The target is an ABC transporter from Streptococcus, or possibly one domain of it. The site is a largely helical surface where hydrophobic side chains lie among glutamates and a histidine.

Target sequence: MMNSSMKEIFLEEIDHLLSIIDKYNIKNIGPQVDELHILKEYVNTNKEMSLRDKLTIYQALFPPHGGLSDIYYWNNDIEIRKQTNETIAELTMIIANYLLER

The binder is a nanobody, starting from: QVQLVESGGGLVQAGGSLRLSCAASGFTGKIVSTAWFRRAPGKEREFVAAIIVGDGYTFYTDSVKGRFTISRDHAKNTVSLQMNSLRPEDTAVYYCAAHTVDSVTRLFSLYWGQGTRVTVSA

Folding the sequences together gives this model.
Amino acid sequence: MMNSSMKEIFLEEIDHLLSIIDKYNIKNIGPQVDELHILKEYVNTNKEMSLRDKLTIYQALFPPHGGLSDIYYWNNDIEIRKQTNETIAELTMIIANYLLER
Amino acid sequence: QVQLVESGGGLVQAGGSLRLSCAASGFTGKIVSTAWFRRAPGKEREFVAAIIVGDGYTFYTDSVKGRFTISRDHAKNTVSLQMNSLRPEDTAVYYCAAHTVDSVTRLFSLYWGQGTRVTVSA
């Protein structure tokens, strides 16, 4: 069970990933964007999810091909490219670990 | 073990300003986000502001938006909360929290500081 303080931080982390996807027009992840909104709804309403529910969401977000793991942002400025991709990786890892109960 | 230490609290008149700081030490992974929460007497802890450390993206609860600014100094692992136009209802103990990931285990943790008191007098 996620306490209310962790819930607020996690919702903002999910929202930030969604905002990065929108801001940089990241392609080929429409189904994952939909699933992130579903996850947000579960978290926001304090709906308890079983491990099976979490694994179902995990498989939708992190399929064998595509999904959140394949996001890569290209920018000619290497520092912006590194900073942005590191942020994406950290946010996706937080989401994955929540769903895998790590 | 991660340790978060808040500082900068005190007594201030309504309309005044304070700057809170949160210093992190002793961690073996990365801080992904840092947040400020506050607890007024007789109330539950509530979210105030957060920053995503990697790219500096910030969030604020509505009641502080435009008055409070969260920022970071990456070199010192320090996050600050600049509080302007303070009101008596901002009176609370302010807590720093860090959402971390361990670089080896990949496990998440939420760490809390002990808090710093802010009192805003009418």

Nothing here was measured: both structures and outcomes are computed predictions. Numbering runs sequentially along each chain, without an antibody scheme. Mutations are always in the binder, and each variant is compared with the template, meaning the best design so far.

Variant 1 changes phenylalanine 59 to glutamate in CDR2 and phenylalanine 108 to methionine in CDR3. Phe59 rests on target Glu12 and His16, and Phe108 on target Met93, Ile94 and Asn97. Predicted affinity falls sharply, and the binder cannot be placed reliably. A new negative charge beside Glu12 is a plausible cause, though the two effects cannot be separated.

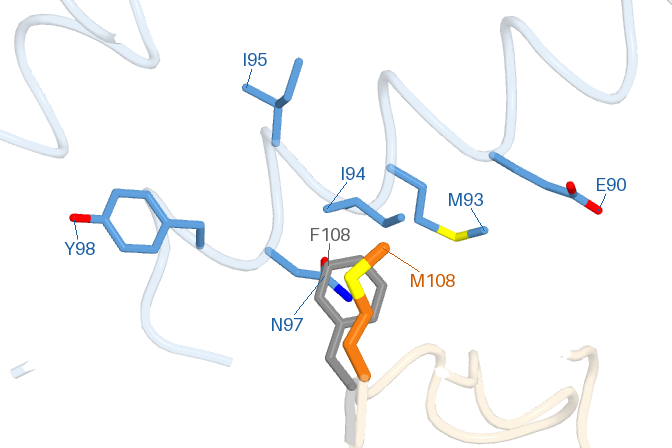
Phenylalanine 108 to methionine, overlaid on the template's pose, with the old side chain gray, the new one orange and target residues, including Met93, Ile94 and Asn97, blue. Only one of the repeated predictions is pictured each time, with dashes for its possible hydrogen bonds; the description keeps to bonds found in a majority of the models.

Variant 2 takes tyrosine 57 to valine, replacing a CDR2 ring that lies against target His16. Predicted affinity falls. No dependable pose emerges, but valine may be too short to cover the histidine.

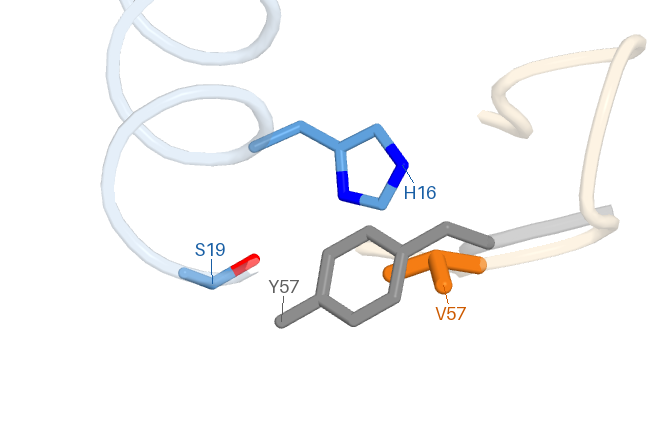
Tyrosine 57 to valine, with target His16 and Ser19.

Variant 3 mutates phenylalanine 108 to valine, where the ring meets target Met93, Ile94 and Asn97. Predicted affinity rises sharply, and this becomes the template. Val108 still touches Ile94 and Asn97 and adds a backbone hydrogen bond to Asn97, while binder Asp55 loses its backbone bond to target Thr87. A compact hydrophobic residue probably lets CDR3 settle closer to the helix.

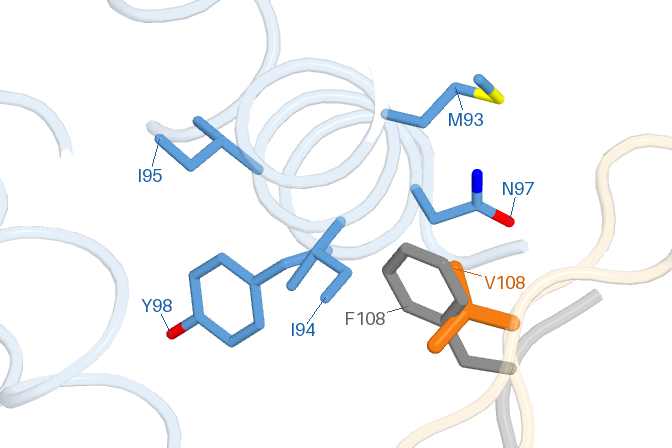
Phenylalanine 108 to valine, with target Met93, Ile94 and Asn97.

Variant 4 pairs isoleucine 52 to asparagine in CDR2 with histidine 99 to arginine in CDR3. Ile52 touches target His16, while His99 contacts target Ile9, Glu13 and Ile94 and hydrogen-bonds to Glu13. The result is a large fall in predicted affinity. Asn52 still reaches His16, and Arg99 keeps Ile94 and forms a salt bridge with Glu13. In CDR1, Val32, Ser33 and Ala35 lose their respective contacts with target Ile94, Glu13 and Ile9. Either arginine's bulk or asparagine's polarity could outweigh the new charge pair.

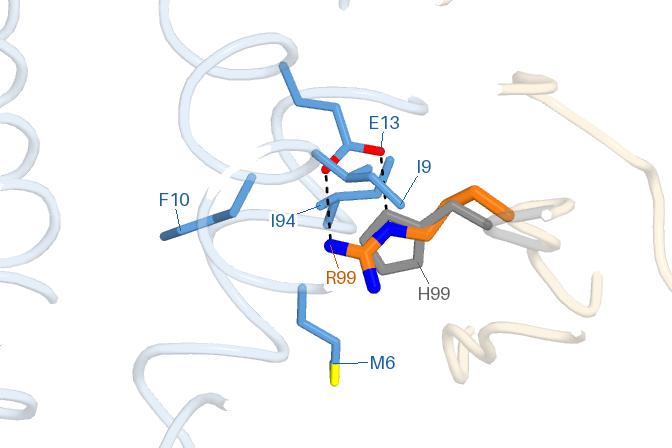
Histidine 99 to arginine, with target Ile9, Glu13 and Ile94.

Variant 5 changes only isoleucine 52 to tyrosine, beside target His16. Predicted affinity drops. The ring reaches target Glu13 as well as His16, but the same CDR1 contacts disappear. Tyrosine may be too large to sit here without shifting its neighbours.

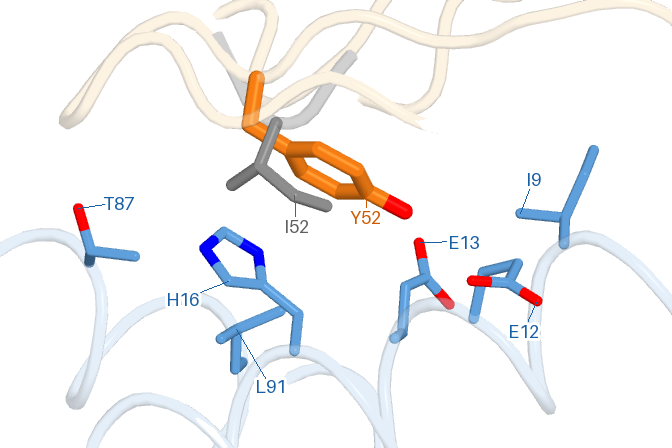
Isoleucine 52 to tyrosine, with target Glu13 and His16.

Variant 6 combines serine 33 to lysine in CDR1 with leucine 107 to arginine in CDR3. Ser33 hydrogen-bonds to target Glu13, and Leu107 leans on target Arg102. Predicted affinity falls steeply, leaving no trustworthy pose. Lysine might crowd a space that fits serine, and Arg107 might repel Arg102.

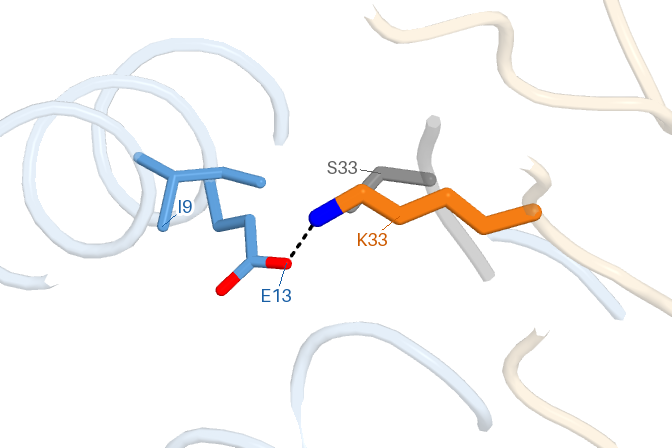
Serine 33 to lysine, with target Ile9 and Glu13.

Variant 7 takes histidine 99 to methionine, replacing the ring that sits among target Ile9, Glu13 and Ile94. Predicted affinity is essentially unchanged, so the template stays. Met99 holds only Ile94, and the CDR1 contacts lost in variant 4 go again. In apparent compensation, framework Phe37 and Phe47 reach target Met6 and Ile9 respectively, and binder Asp55 regains its backbone bond to target Thr87.

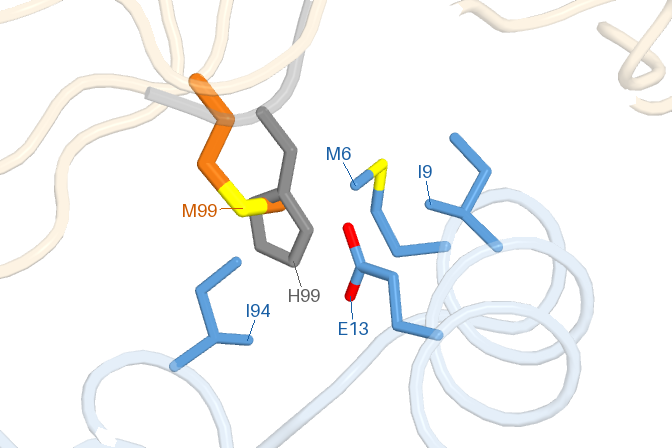
Histidine 99 to methionine, with target Ile9, Glu13 and Ile94.

Variant 8 mutates aspartate 55 to tyrosine in CDR2. The aspartate hydrogen-bonds to target His16 and also lies against target Gln83 and Thr87. Predicted affinity goes down. Tyr55 instead bonds to target Tyr24 and Thr84, which seemingly does not repay the loss at His16.

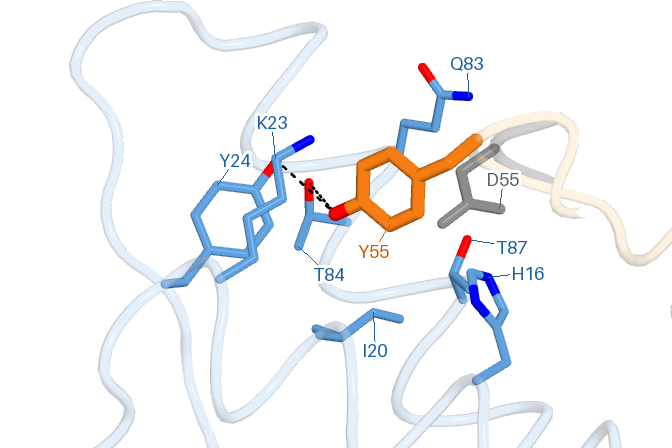
Aspartate 55 to tyrosine, with target His16, Tyr24 and Thr84.

Variant 9 joins lysine 30 to asparagine in CDR1 with isoleucine 52 to tyrosine. Lys30 forms salt bridges with target Glu86 and Glu90, and Ile52 touches target His16. Predicted affinity falls. Asn30 only grazes the glutamates, while Tyr52 spreads across target Glu13, His16 and Leu91, and binder Ser33, Ala35 and Asp55 lose contacts. Removing the charge may hurt, but Tyr52 alone already produces a fall.

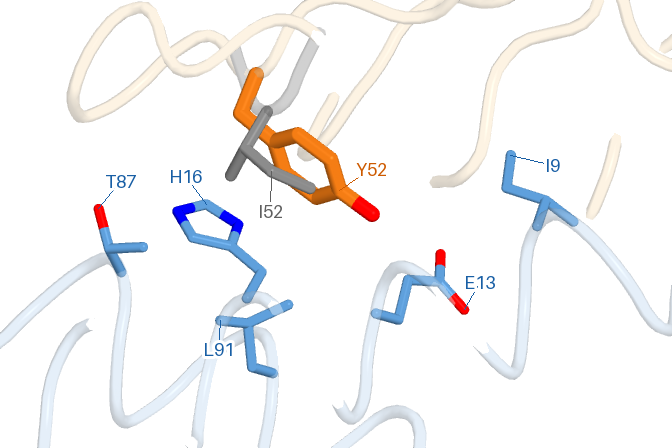
Isoleucine 52 to tyrosine, with target Glu13, His16 and Leu91.

Variant 10 changes valine 32 to methionine, at a CDR1 position resting on target Glu90 and Ile94. This lowers predicted affinity. Met32 keeps both partners, but binder His99 no longer sits snugly against target Ile9 and Glu13, suggesting that the longer side chain disturbs the local fit.

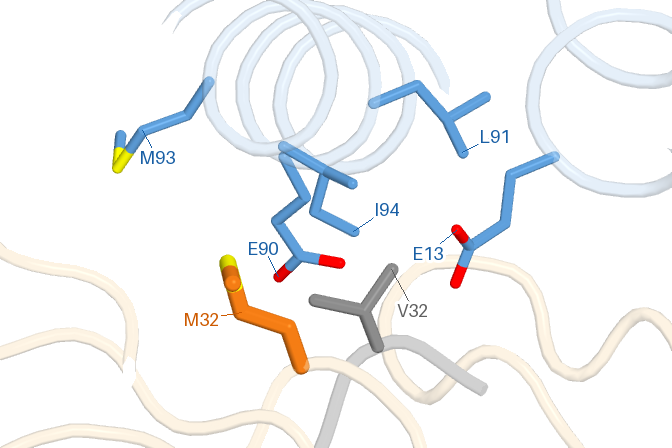
Valine 32 to methionine, with target Glu90 and Ile94.

Variant 11 takes histidine 99 to glutamine, at the position contacting target Ile9, Glu13 and Ile94. Predicted affinity rises, and Gln99 joins Val108 in the template. Glutamine only skims those residues. The surrounding changes match those with methionine: CDR1 contacts are lost, while binder Phe37, Phe47 and Asp55 gain theirs. Those CDR1 contacts therefore look dispensable, and their loss alone cannot account for earlier falls. The contacts do not explain why glutamine outperforms methionine.

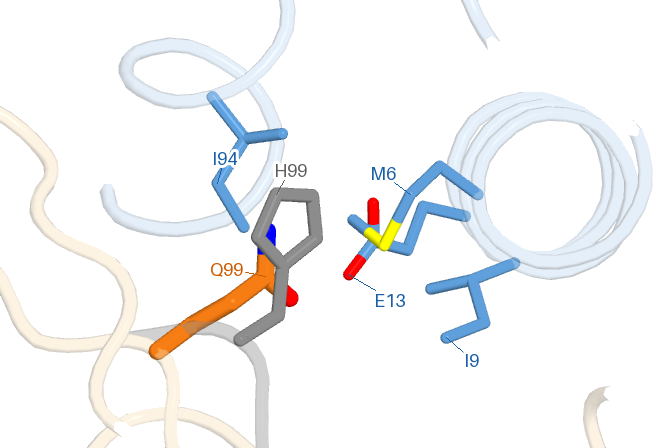
Histidine 99 to glutamine, with target Ile9, Glu13 and Ile94.

Variant 12 mutates valine 108 to serine. The valine nestles against target Ile94 and Asn97, with a backbone bond to the latter. There is a large fall in predicted affinity, and the binder's placement becomes uncertain. Smallness is apparently not enough: this spot probably needs some hydrophobic surface too.

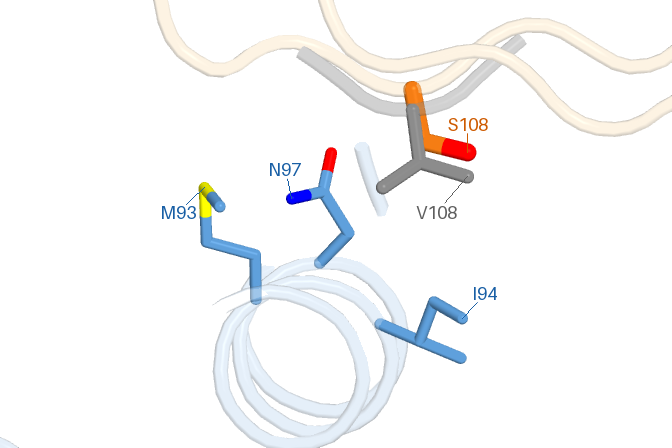
Valine 108 to serine, overlaid on the template's pose, with target Met93, Ile94 and Asn97.

Variant 13 changes aspartate 55 to valine, replacing a residue hydrogen-bonded to target His16 and, through the backbone, Thr87. Predicted affinity declines. Val55 merely brushes target Gln83, and binder Tyr57 leaves His16, although binder Ser33 and Ile52 gain contacts. Together with the tyrosine result, this suggests that aspartate's short polar reach to His16 matters.

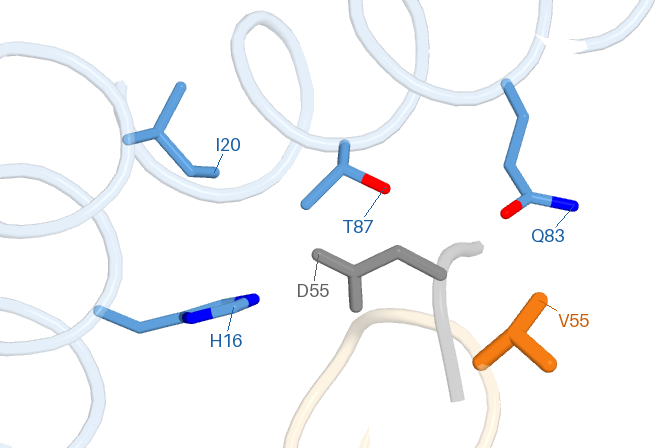
Aspartate 55 to valine, with target His16, Gln83 and Thr87.

Variant 14 carries two CDR3 mutations, valine 101 to leucine and leucine 110 to tryptophan. Val101 touches target Met93, and Leu110 target Met6. Predicted affinity rises, and both enter the template. Leu101 stays on Met93, while Trp110 covers target Ile9 as well as Met6. Binder Ile52, Gln99 and Trp112 also gain contact with target His16, Ile94 and Met6 respectively. Fuller coverage of hydrophobic surface is the likely reason, though neither mutation can be credited alone.

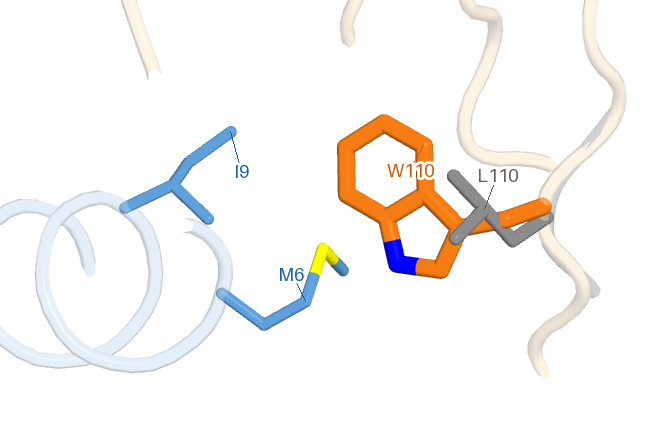
Leucine 110 to tryptophan, with target Met6 and Ile9.

Variant 15 takes lysine 30 to arginine, where lysine pairs with target Glu86 and Glu90. Predicted affinity holds about level, and the template keeps lysine. Arginine makes the same salt bridges, so either positive side chain seems to serve.

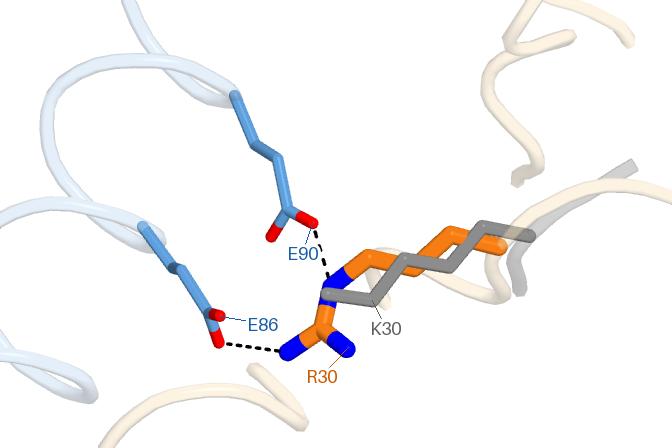
Lysine 30 to arginine, with target Glu86 and Glu90.

Variant 16 combines lysine 30 to asparagine with tyrosine 57 to aspartate. Lys30 bridges to target Glu86 and Glu90, and Tyr57 lies on target His16. Predicted affinity falls a long way, with no reliable pose to inspect. Losing both the charge pairing and the ring could explain it, as could adding an acid near an acidic surface, but each mutation's share is unknown.

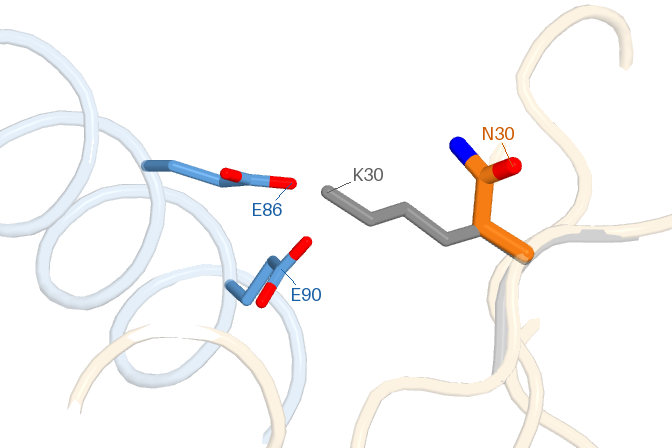
Lysine 30 to asparagine, overlaid on the template's pose, with target Glu86 and Glu90.

The best design overall is variant 14, carrying Gln99, Leu101, Val108 and Trp110, with predicted affinity far above that of the start.

Its sequence is: QVQLVESGGGLVQAGGSLRLSCAASGFTGKIVSTAWFRRAPGKEREFVAAIIVGDGYTFYTDSVKGRFTISRDHAKNTVSLQMNSLRPEDTAVYYCAAQTLDSVTRLVSWYWGQGTRVTVSA

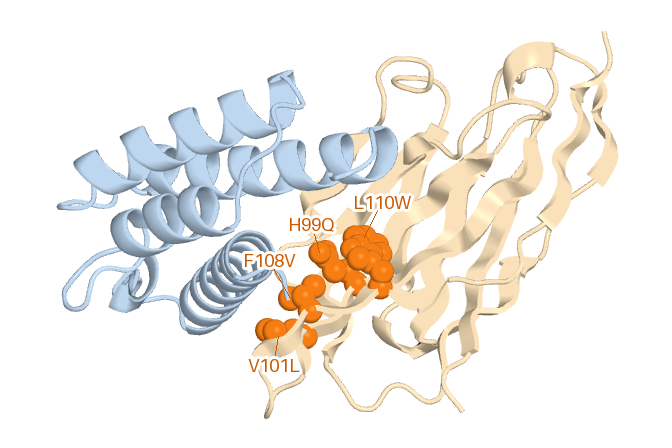
The whole final complex, with the target pale blue, the binder pale orange and side chains that differ from the start as orange spheres.

Against this target, the predictions favor hydrophobic coverage of two patches. At target Met93 and Ile94, they prefer compact, nonpolar valine at binder position 108 over phenylalanine or serine, with Leu101 alongside. Backbone bonds from binder Arg106 and Val108 engage target Asn97, and binder Leu107 rests on target Arg102. Around target Met6 and Ile9, the favored design uses aromatics: Trp110 and framework Phe37, Phe47 and Trp112. Glutamine does best of the residues tried at binder position 99, despite its light contact.

Around target His16, the predictions favor keeping binder Ile52, the hydrogen-bonding Asp55 and the Tyr57 ring, with Phe59 nearby on target Ile9 and Glu12. Lysine or arginine at binder position 30 suits target Glu86 and Glu90. They discourage extra bulk at binder positions 32, 52 and 55. Variants that introduce new charges also fare poorly, even when a salt bridge forms, although that evidence comes entirely from paired mutations.